Scientist: The target is the sulfurtransferase complex subunit TusB from Gammaproteobacteria: MNTLHLLNKSPFLGNTFDTVLAFIHEHDGILLTGDAVYALQPNTVFLMKIKQLPVTIYALNEDMTARAIDSTSHDIKIVDYSAFVRLCTEYKKVVTWS

The starting nanobody, numbered sequentially rather than by an antibody scheme, is: QVQLQESGGGLVQAGGSLRLSCAASGSTSGIFFMGWYRQAPGKQRELVAVIYGGRISYADSVKGRFTISRDNAKNTVYLQMDSLRPEDTAVYYCNALQNGEEVEVYWGQGTQVTVSS

Here is the predicted structure of the unmutated complex.
């Protein structure tokens, strides 16, 4: 099952991130937008957790730039809005988490 | 189902202006992303402008010349295009993403914009 999990809320507010991790399957993707890009800050528990997953991690460049997030030390795929929409068509299913 | 219909394209001289409209019809509840893309002959479709979660973003090539806006009461998104250049010649497509149990992706049929020098 190839699901893209679209996140737009801070991992520091509530437990949505942990809930998403419980539903993750192999070959899924996670697309971090908005405040969800804070999961990429170094030495966070969230970054440690996502590095262990057999999934592809994407982050919206616009939102990273706006928050001064730098992820050059990880295999994170930085995407623009064109790639954002393309990903929503390429995965079999797309689910939002708010 | 959502259907997107673009209008407002045409032929215009360089330096001129056009206003594109994209009307969304059908079951439009849950649309959270609307945008404009364009495709010139022999090129890939590229982002022009988007509204996502109340945020607006533009491609660098159109910043300061194009303005995207949305009228929620009419379920319509607009693209005001000023200071048009021959490089803006393309088919312009409206796009929308709709939330539900799963996200659905919609595209319009496109409207031609031709800017003559």
């Amino acid at each position: 099952m190839n699901t893209l999990h679209l996140l737009n809320k801070s991992p520091f507010l509530g437990n949505t991130f942990d809930t998403v991790l419980a539903f993750i399957h192999e070959h899924d993707g996670i697309l971090l937008t908005g405040d969800a890009v804070y999961a990429l800050q170094p030495n966070t528990v969230f970054l440690m957790k996502i590095k262990q997953l057999p999934v592809t991690i994407y982050a919206l460049n616009e939102d990273m730039t706006a928050r001064a997030i730098d992820s050059t030390s990880h295999d994170i795929k930085i995407v623009d809005y064109s790639a954002f929409v393309r990903l929503c068509t390429e995965y079999k299913k797309v689910v939002t988490w708010s | 189902q959502v259907q997107l219909q673009e209008s407002g394209g045409g032929l215009v001289q360089a330096g001129g202006s056009l206003r594109l409209s994209c009307a969304a019809s059908g079951s439009t509840s849950g649309i959270f992303f609307m945008g404009w893309y364009r495709q010139a002959p022999g090129k890939q479709r590229e982002l022009v402008a988007v509204i996502y979660g109340g945020r607006i973003s533009y491609a660098d090539s159109v910043k300061g010349r194009f303005t995207i806006s949305r009228d929620n009461a009419k379920n319509t998104v607009y693209l005001q295009m000023d200071s048009l250049r021959p490089e803006d010649t393309a088919v312009y497509y409206c796009n929308a993403l709709q939330n539900g149990e799963e996200v659905e992706v919609y595209w319009g049929q496109g409207t031609q914009v031709t800017v003559s020098s």

Colleague: All the structures and outcomes here are computed predictions, untested by experiment.

Scientist: What does Tyr52→Phe in the binder's CDR2 do?

Colleague: It is predicted to be harmful. The ring still lies against TusB's Thr33, Tyr81 and Phe84 and adds Leu60, but without the hydroxyl, the hydrogen bond to Thr33 goes. The binder's Phe32 and Tyr37 also lose their contacts, so the cost may extend beyond that bond.

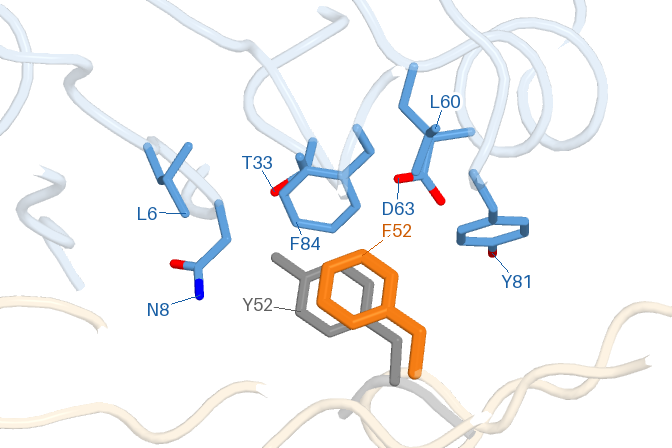
Tyr52→Phe is shown with the old side chain gray, the new one orange and target residues, including Thr33, Leu60, Tyr81 and Phe84, blue. Each close-up shows one of several predicted models, with close polar atoms joined by dashes; a bond that most other predictions lack is treated as absent in the text.

Scientist: How about Phe32→Pro in CDR1?

Colleague: That is predicted to diminish binding sharply. Phe32 rests against TusB's Leu6, whereas the proline variant has no reliable placement on the target. Proline may both remove a hydrophobic contact and distort the loop.

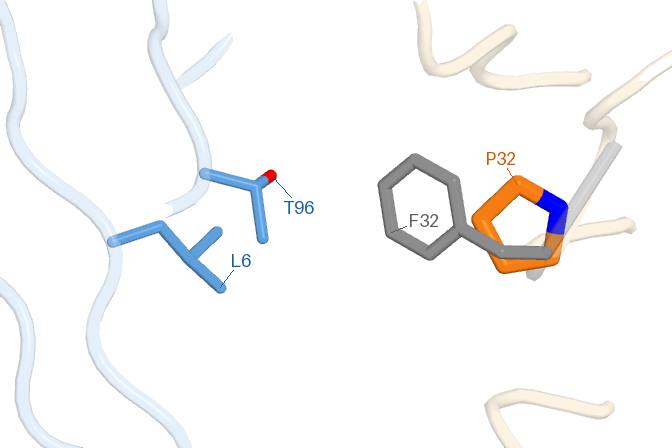
Phe32→Pro is shown with target Leu6 and Thr96.

Scientist: And next door, Phe33→Asp?

Colleague: It is far inferior by the score. Phe33 meets TusB's Tyr81, Phe84 and Val85, and with aspartate the complex becomes uncertain. Burying a negative charge against that largely hydrophobic patch is probably costly.

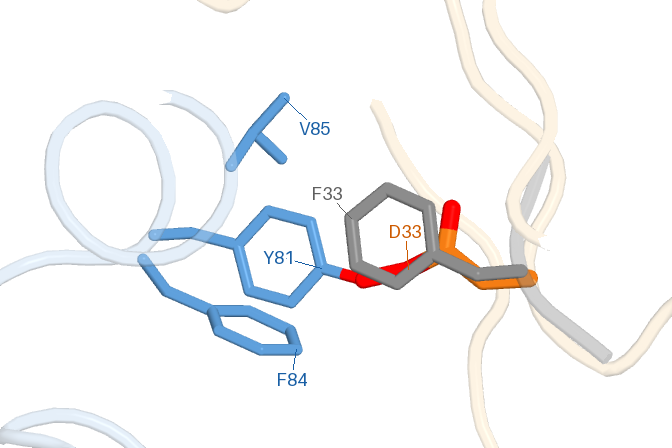
Phe33→Asp appears beside target Tyr81, Phe84 and Val85.

Scientist: What happens with Val50→Asp in CDR2?

Colleague: The change is predicted to be very harmful. Valine sits against TusB's Tyr81, and no dependable binding arrangement emerges with aspartate. An aromatic ring likely offers a carboxylate little in return for the water it must shed.

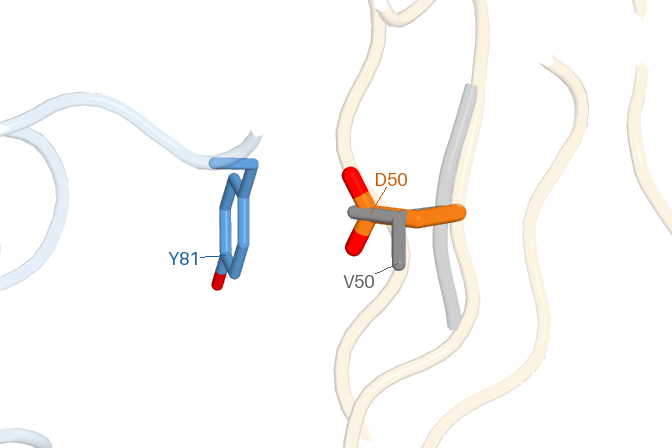
Val50→Asp is overlaid on the earlier design's pose beside target Tyr81.

Scientist: Back at position 33, what about Phe33→Asn?

Colleague: It is predicted to boost binding, and this variant becomes the incumbent. Asparagine only grazes TusB's Tyr81 and Phe84 and leaves Val85, while the binder's Tyr37 loses its hydrogen bond to the target's Tyr81 backbone. These contacts don't explain the gain. Still, asparagine and aspartate are similar in size, which suggests that aspartate's problem is its charge rather than the missing ring.

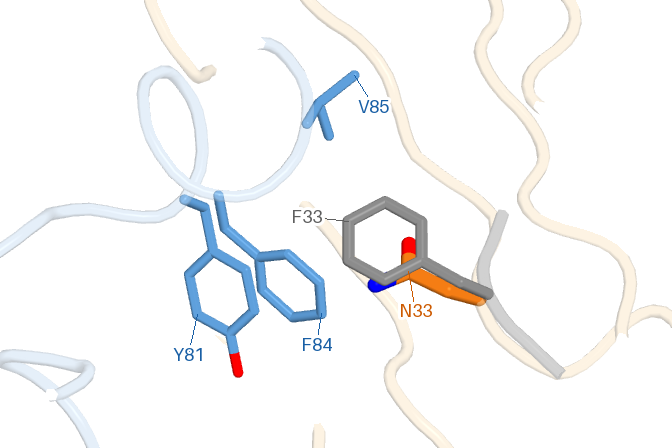
Phe33→Asn appears beside target Tyr81, Phe84 and Val85.

Scientist: With Asn33 carried forward, how does Tyr52→Ala fare?

Colleague: By the score, it is far inferior. The incumbent's Tyr52 hydrogen-bonds to TusB's Thr33 and nestles among Thr33, Leu60, Tyr81 and Phe84. With alanine, the binder cannot be placed with confidence. Given the milder loss with phenylalanine earlier, both ring and hydroxyl seem to contribute.

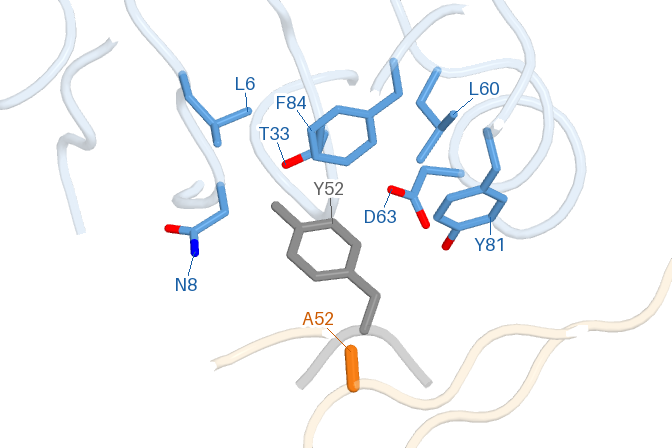
Tyr52→Ala is overlaid on the earlier pose among target Thr33, Leu60, Tyr81 and Phe84.

Scientist: What does Val103→Phe do in CDR3?

Colleague: It is predicted to diminish binding greatly. Val103 touches Val94 in a TusB strand, and their backbones share a hydrogen bond. The variant's docking is uncertain, perhaps because a bulky ring keeps the backbones from pairing.

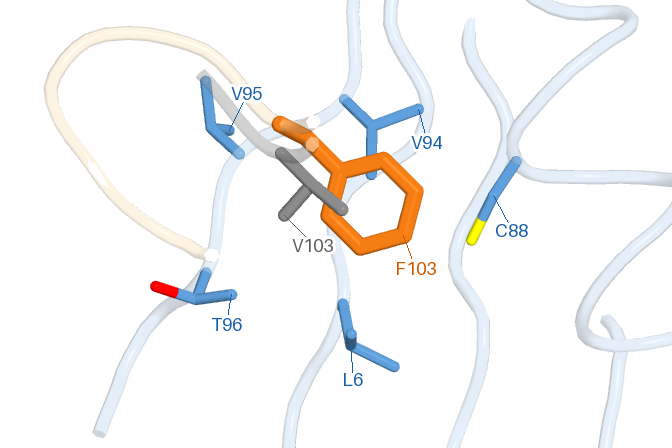
Val103→Phe is overlaid on the earlier pose near target Leu6, Cys88 and Val94.

Scientist: And Arg55→Ile in CDR2?

Colleague: That is predicted to be very harmful. Arg55 forms a salt bridge with TusB's Asp63, although the target's like-charged Arg67 is close. Isoleucine gives no trustworthy complex, so the bridge may matter more than any repulsion.

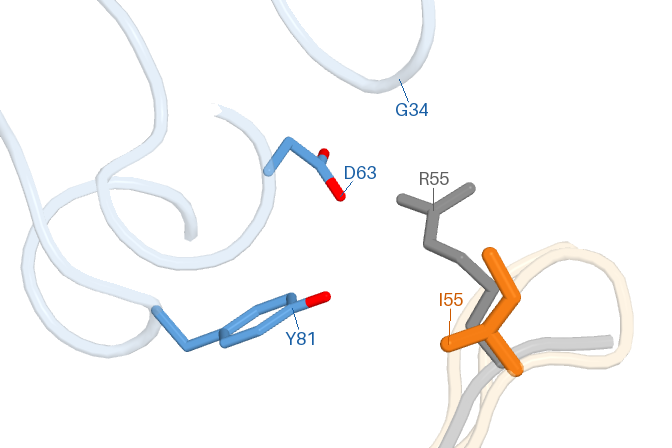
Arg55→Ile is overlaid on the earlier pose near target Gly34, Asp63 and Tyr81.

Scientist: What about Asn95→Met, at the base of CDR3?

Colleague: The variant is far inferior by the score. The binder's Asn95 lies against TusB's Val85, and with methionine the fit is unresolved. A hydrophobic partner for valine sounds reasonable, but this site may need asparagine's shape or polarity.

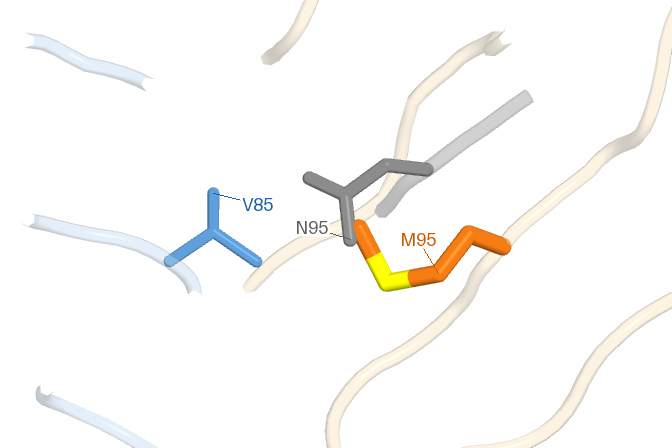
Asn95→Met is shown with target Val85.

Scientist: How does Val103→Ile compare with the incumbent?

Colleague: It is predicted to be severely harmful. Isoleucine adds just one methylene group, yet the pairing with TusB's Val94 gives way to an uncertain placement. Together with phenylalanine, this suggests very little spare room.

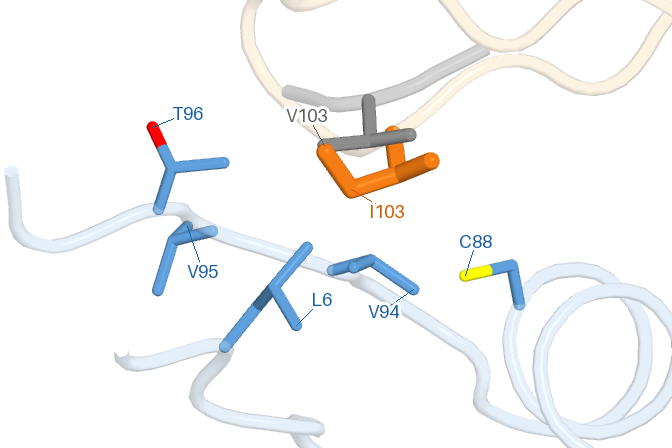
Val103→Ile is overlaid on the earlier pose near target Leu6, Cys88 and Val94.

Scientist: What comes of Asn99→Gly in CDR3?

Colleague: It is predicted to diminish binding. Asn99 touches and hydrogen-bonds to TusB's Thr96, whereas glycine keeps no consistent contact with the target. Losing that interaction is a plausible cause, and glycine may also loosen the loop.

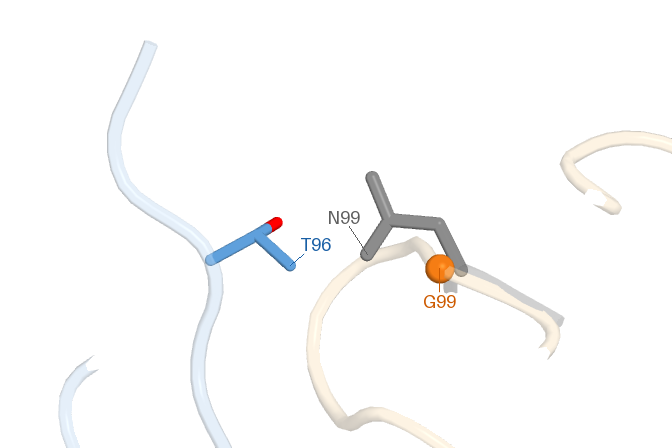
Asn99→Gly is shown with target Thr96.

Scientist: And Phe32→Leu in CDR1?

Colleague: By the score, that is far inferior. Phenylalanine contacts TusB's Leu6, but leucine, though also hydrophobic, yields no reliable complex. Since proline fares badly too, the ring's reach or flat shape is probably what counts.

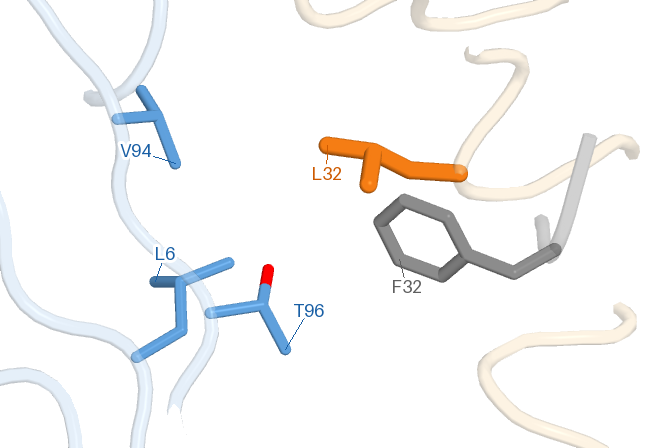
Phe32→Leu appears beside target Leu6, Val94 and Thr96.

Scientist: What does Arg55→Asn do?

Colleague: It is predicted to diminish binding steeply. Short, neutral asparagine cannot replace the salt bridge to TusB's Asp63, and the binder's position becomes doubtful. With both a polar and a hydrophobic replacement doing poorly, arginine's charge and length look important.

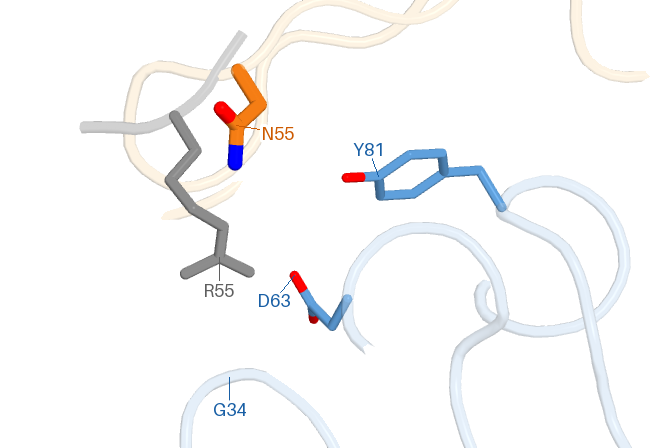
Arg55→Asn appears beside target Gly34, Asp63 and Tyr81.

Scientist: How about Glu102→Tyr in CDR3?

Colleague: This variant is superior by the score and becomes the incumbent. Glutamate lies against TusB's Lys93 without a predicted salt bridge. Tyrosine keeps that contact and also reaches the target's Val95. Its ring probably covers this strand better, since both valine and the stem of lysine offer nonpolar surface.

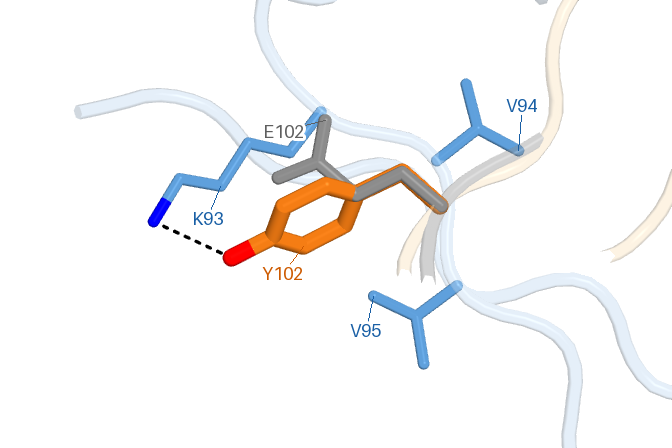
Glu102→Tyr is shown with target Lys93, Val94 and Val95.

Scientist: With Asn33 and Tyr102 in place, what about Asn95→Val?

Colleague: It is predicted to be very harmful. Asparagine contacts TusB's Val85, while the valine variant has no well-defined docking. Long methionine and compact valine both do badly, so length alone is an unlikely cause. The amide may help organize the loop, though the target contacts don't establish that.

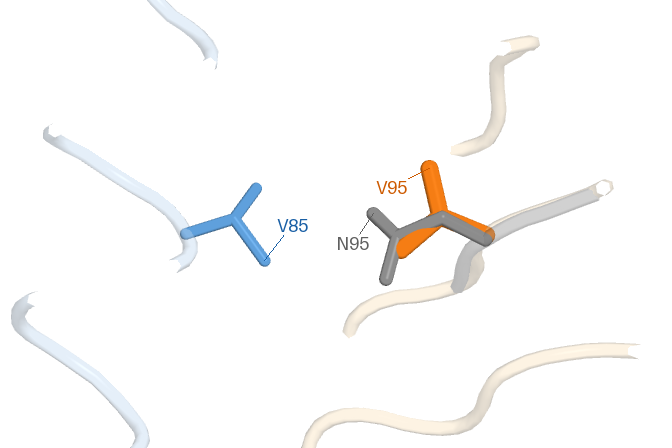
Asn95→Val is overlaid on the earlier pose beside target Val85.

Scientist: What happens with Ser57→Lys in CDR2?

Colleague: It is inferior by the score. Serine hydrogen-bonds to TusB's Glu62 and touches Tyr81, while lysine touches both and forms a salt bridge with Glu62. However, the binder's framework Leu47 loses its backbone hydrogen bond to target Ser82. Accommodating the longer side chain may shift the binder enough to outweigh the new charge pair.

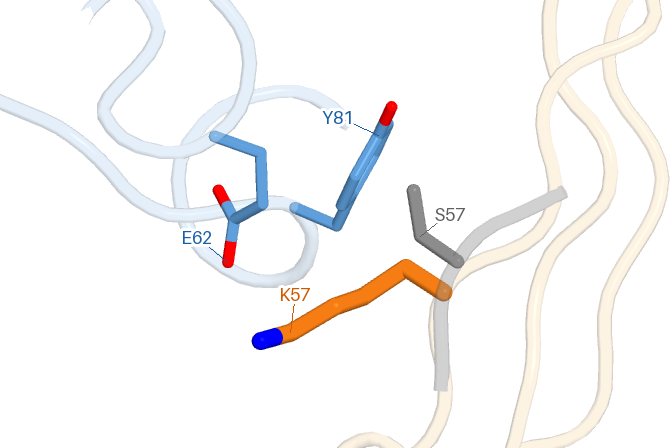
Ser57→Lys appears beside target Glu62 and Tyr81.

Scientist: And Gly53→Arg, in the same loop?

Colleague: That is predicted to boost binding, making this variant the incumbent. Glycine has no persistent target contact, whereas arginine reaches TusB's Asn8 and hydrogen-bonds to Thr96. The gain plausibly comes from a long hydrogen-bond donor spanning the gap to these polar residues.

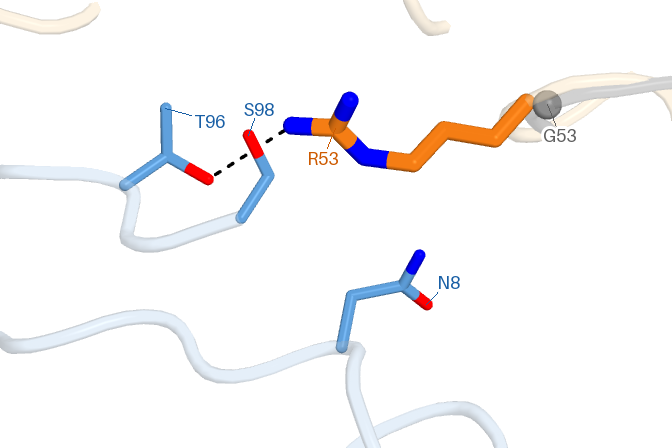
Gly53→Arg is shown with target Asn8, Thr96 and Ser98.

Scientist: Which design is best overall?

Colleague: The one carrying Phe33→Asn/Gly53→Arg/Glu102→Tyr. It is far superior to the start by the score, and its interface is confidently predicted. Its sequence is: QVQLQESGGGLVQAGGSLRLSCAASGSTSGIFNMGWYRQAPGKQRELVAVIYRGRISYADSVKGRFTISRDNAKNTVYLQMDSLRPEDTAVYYCNALQNGEYVEVYWGQGTQVTVSS

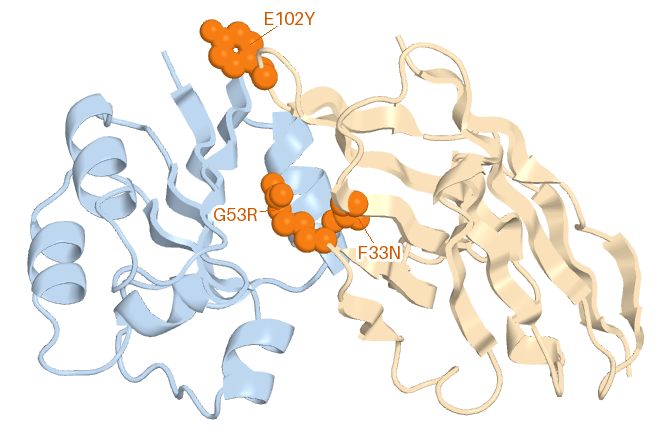
The whole final complex is shown with TusB pale blue, the binder pale orange and the side chains from Phe33→Asn/Gly53→Arg/Glu102→Tyr as orange spheres.

Scientist: So what does TusB want from a binder?

Colleague: The predictions favor close coverage of the target's helical surface from Tyr81 to Thr89. There the binder uses hydrophobic Val50, the amide-bearing Asn95, and Tyr52, whose hydroxyl also reaches target Thr33. The binder's Tyr37, Leu47, Leu97, Val105 and Trp107 cover that surface too, though no variant tests them.

Along TusB's strands, the predictions favor an aromatic ring at binder position 32, tyrosine at 102, and compact Val103 pairing with the backbone of target Val94. Among polar contacts, they favor the binder's Arg55 opposite target Asp63, its Arg53 and Asn99 near target Thr96, and a small serine at 57. Binder position 33 does best with neutral asparagine, despite little contact.

In the binder, they disfavor aspartate at 33 or 50, hydrophobic replacements at 95, extra bulk at 103, glycine at 99, and removal of the rings at 32 and 52 or the charge at 55. They also disfavor lysine at 57, where a new salt bridge comes with a lost hydrogen bond elsewhere.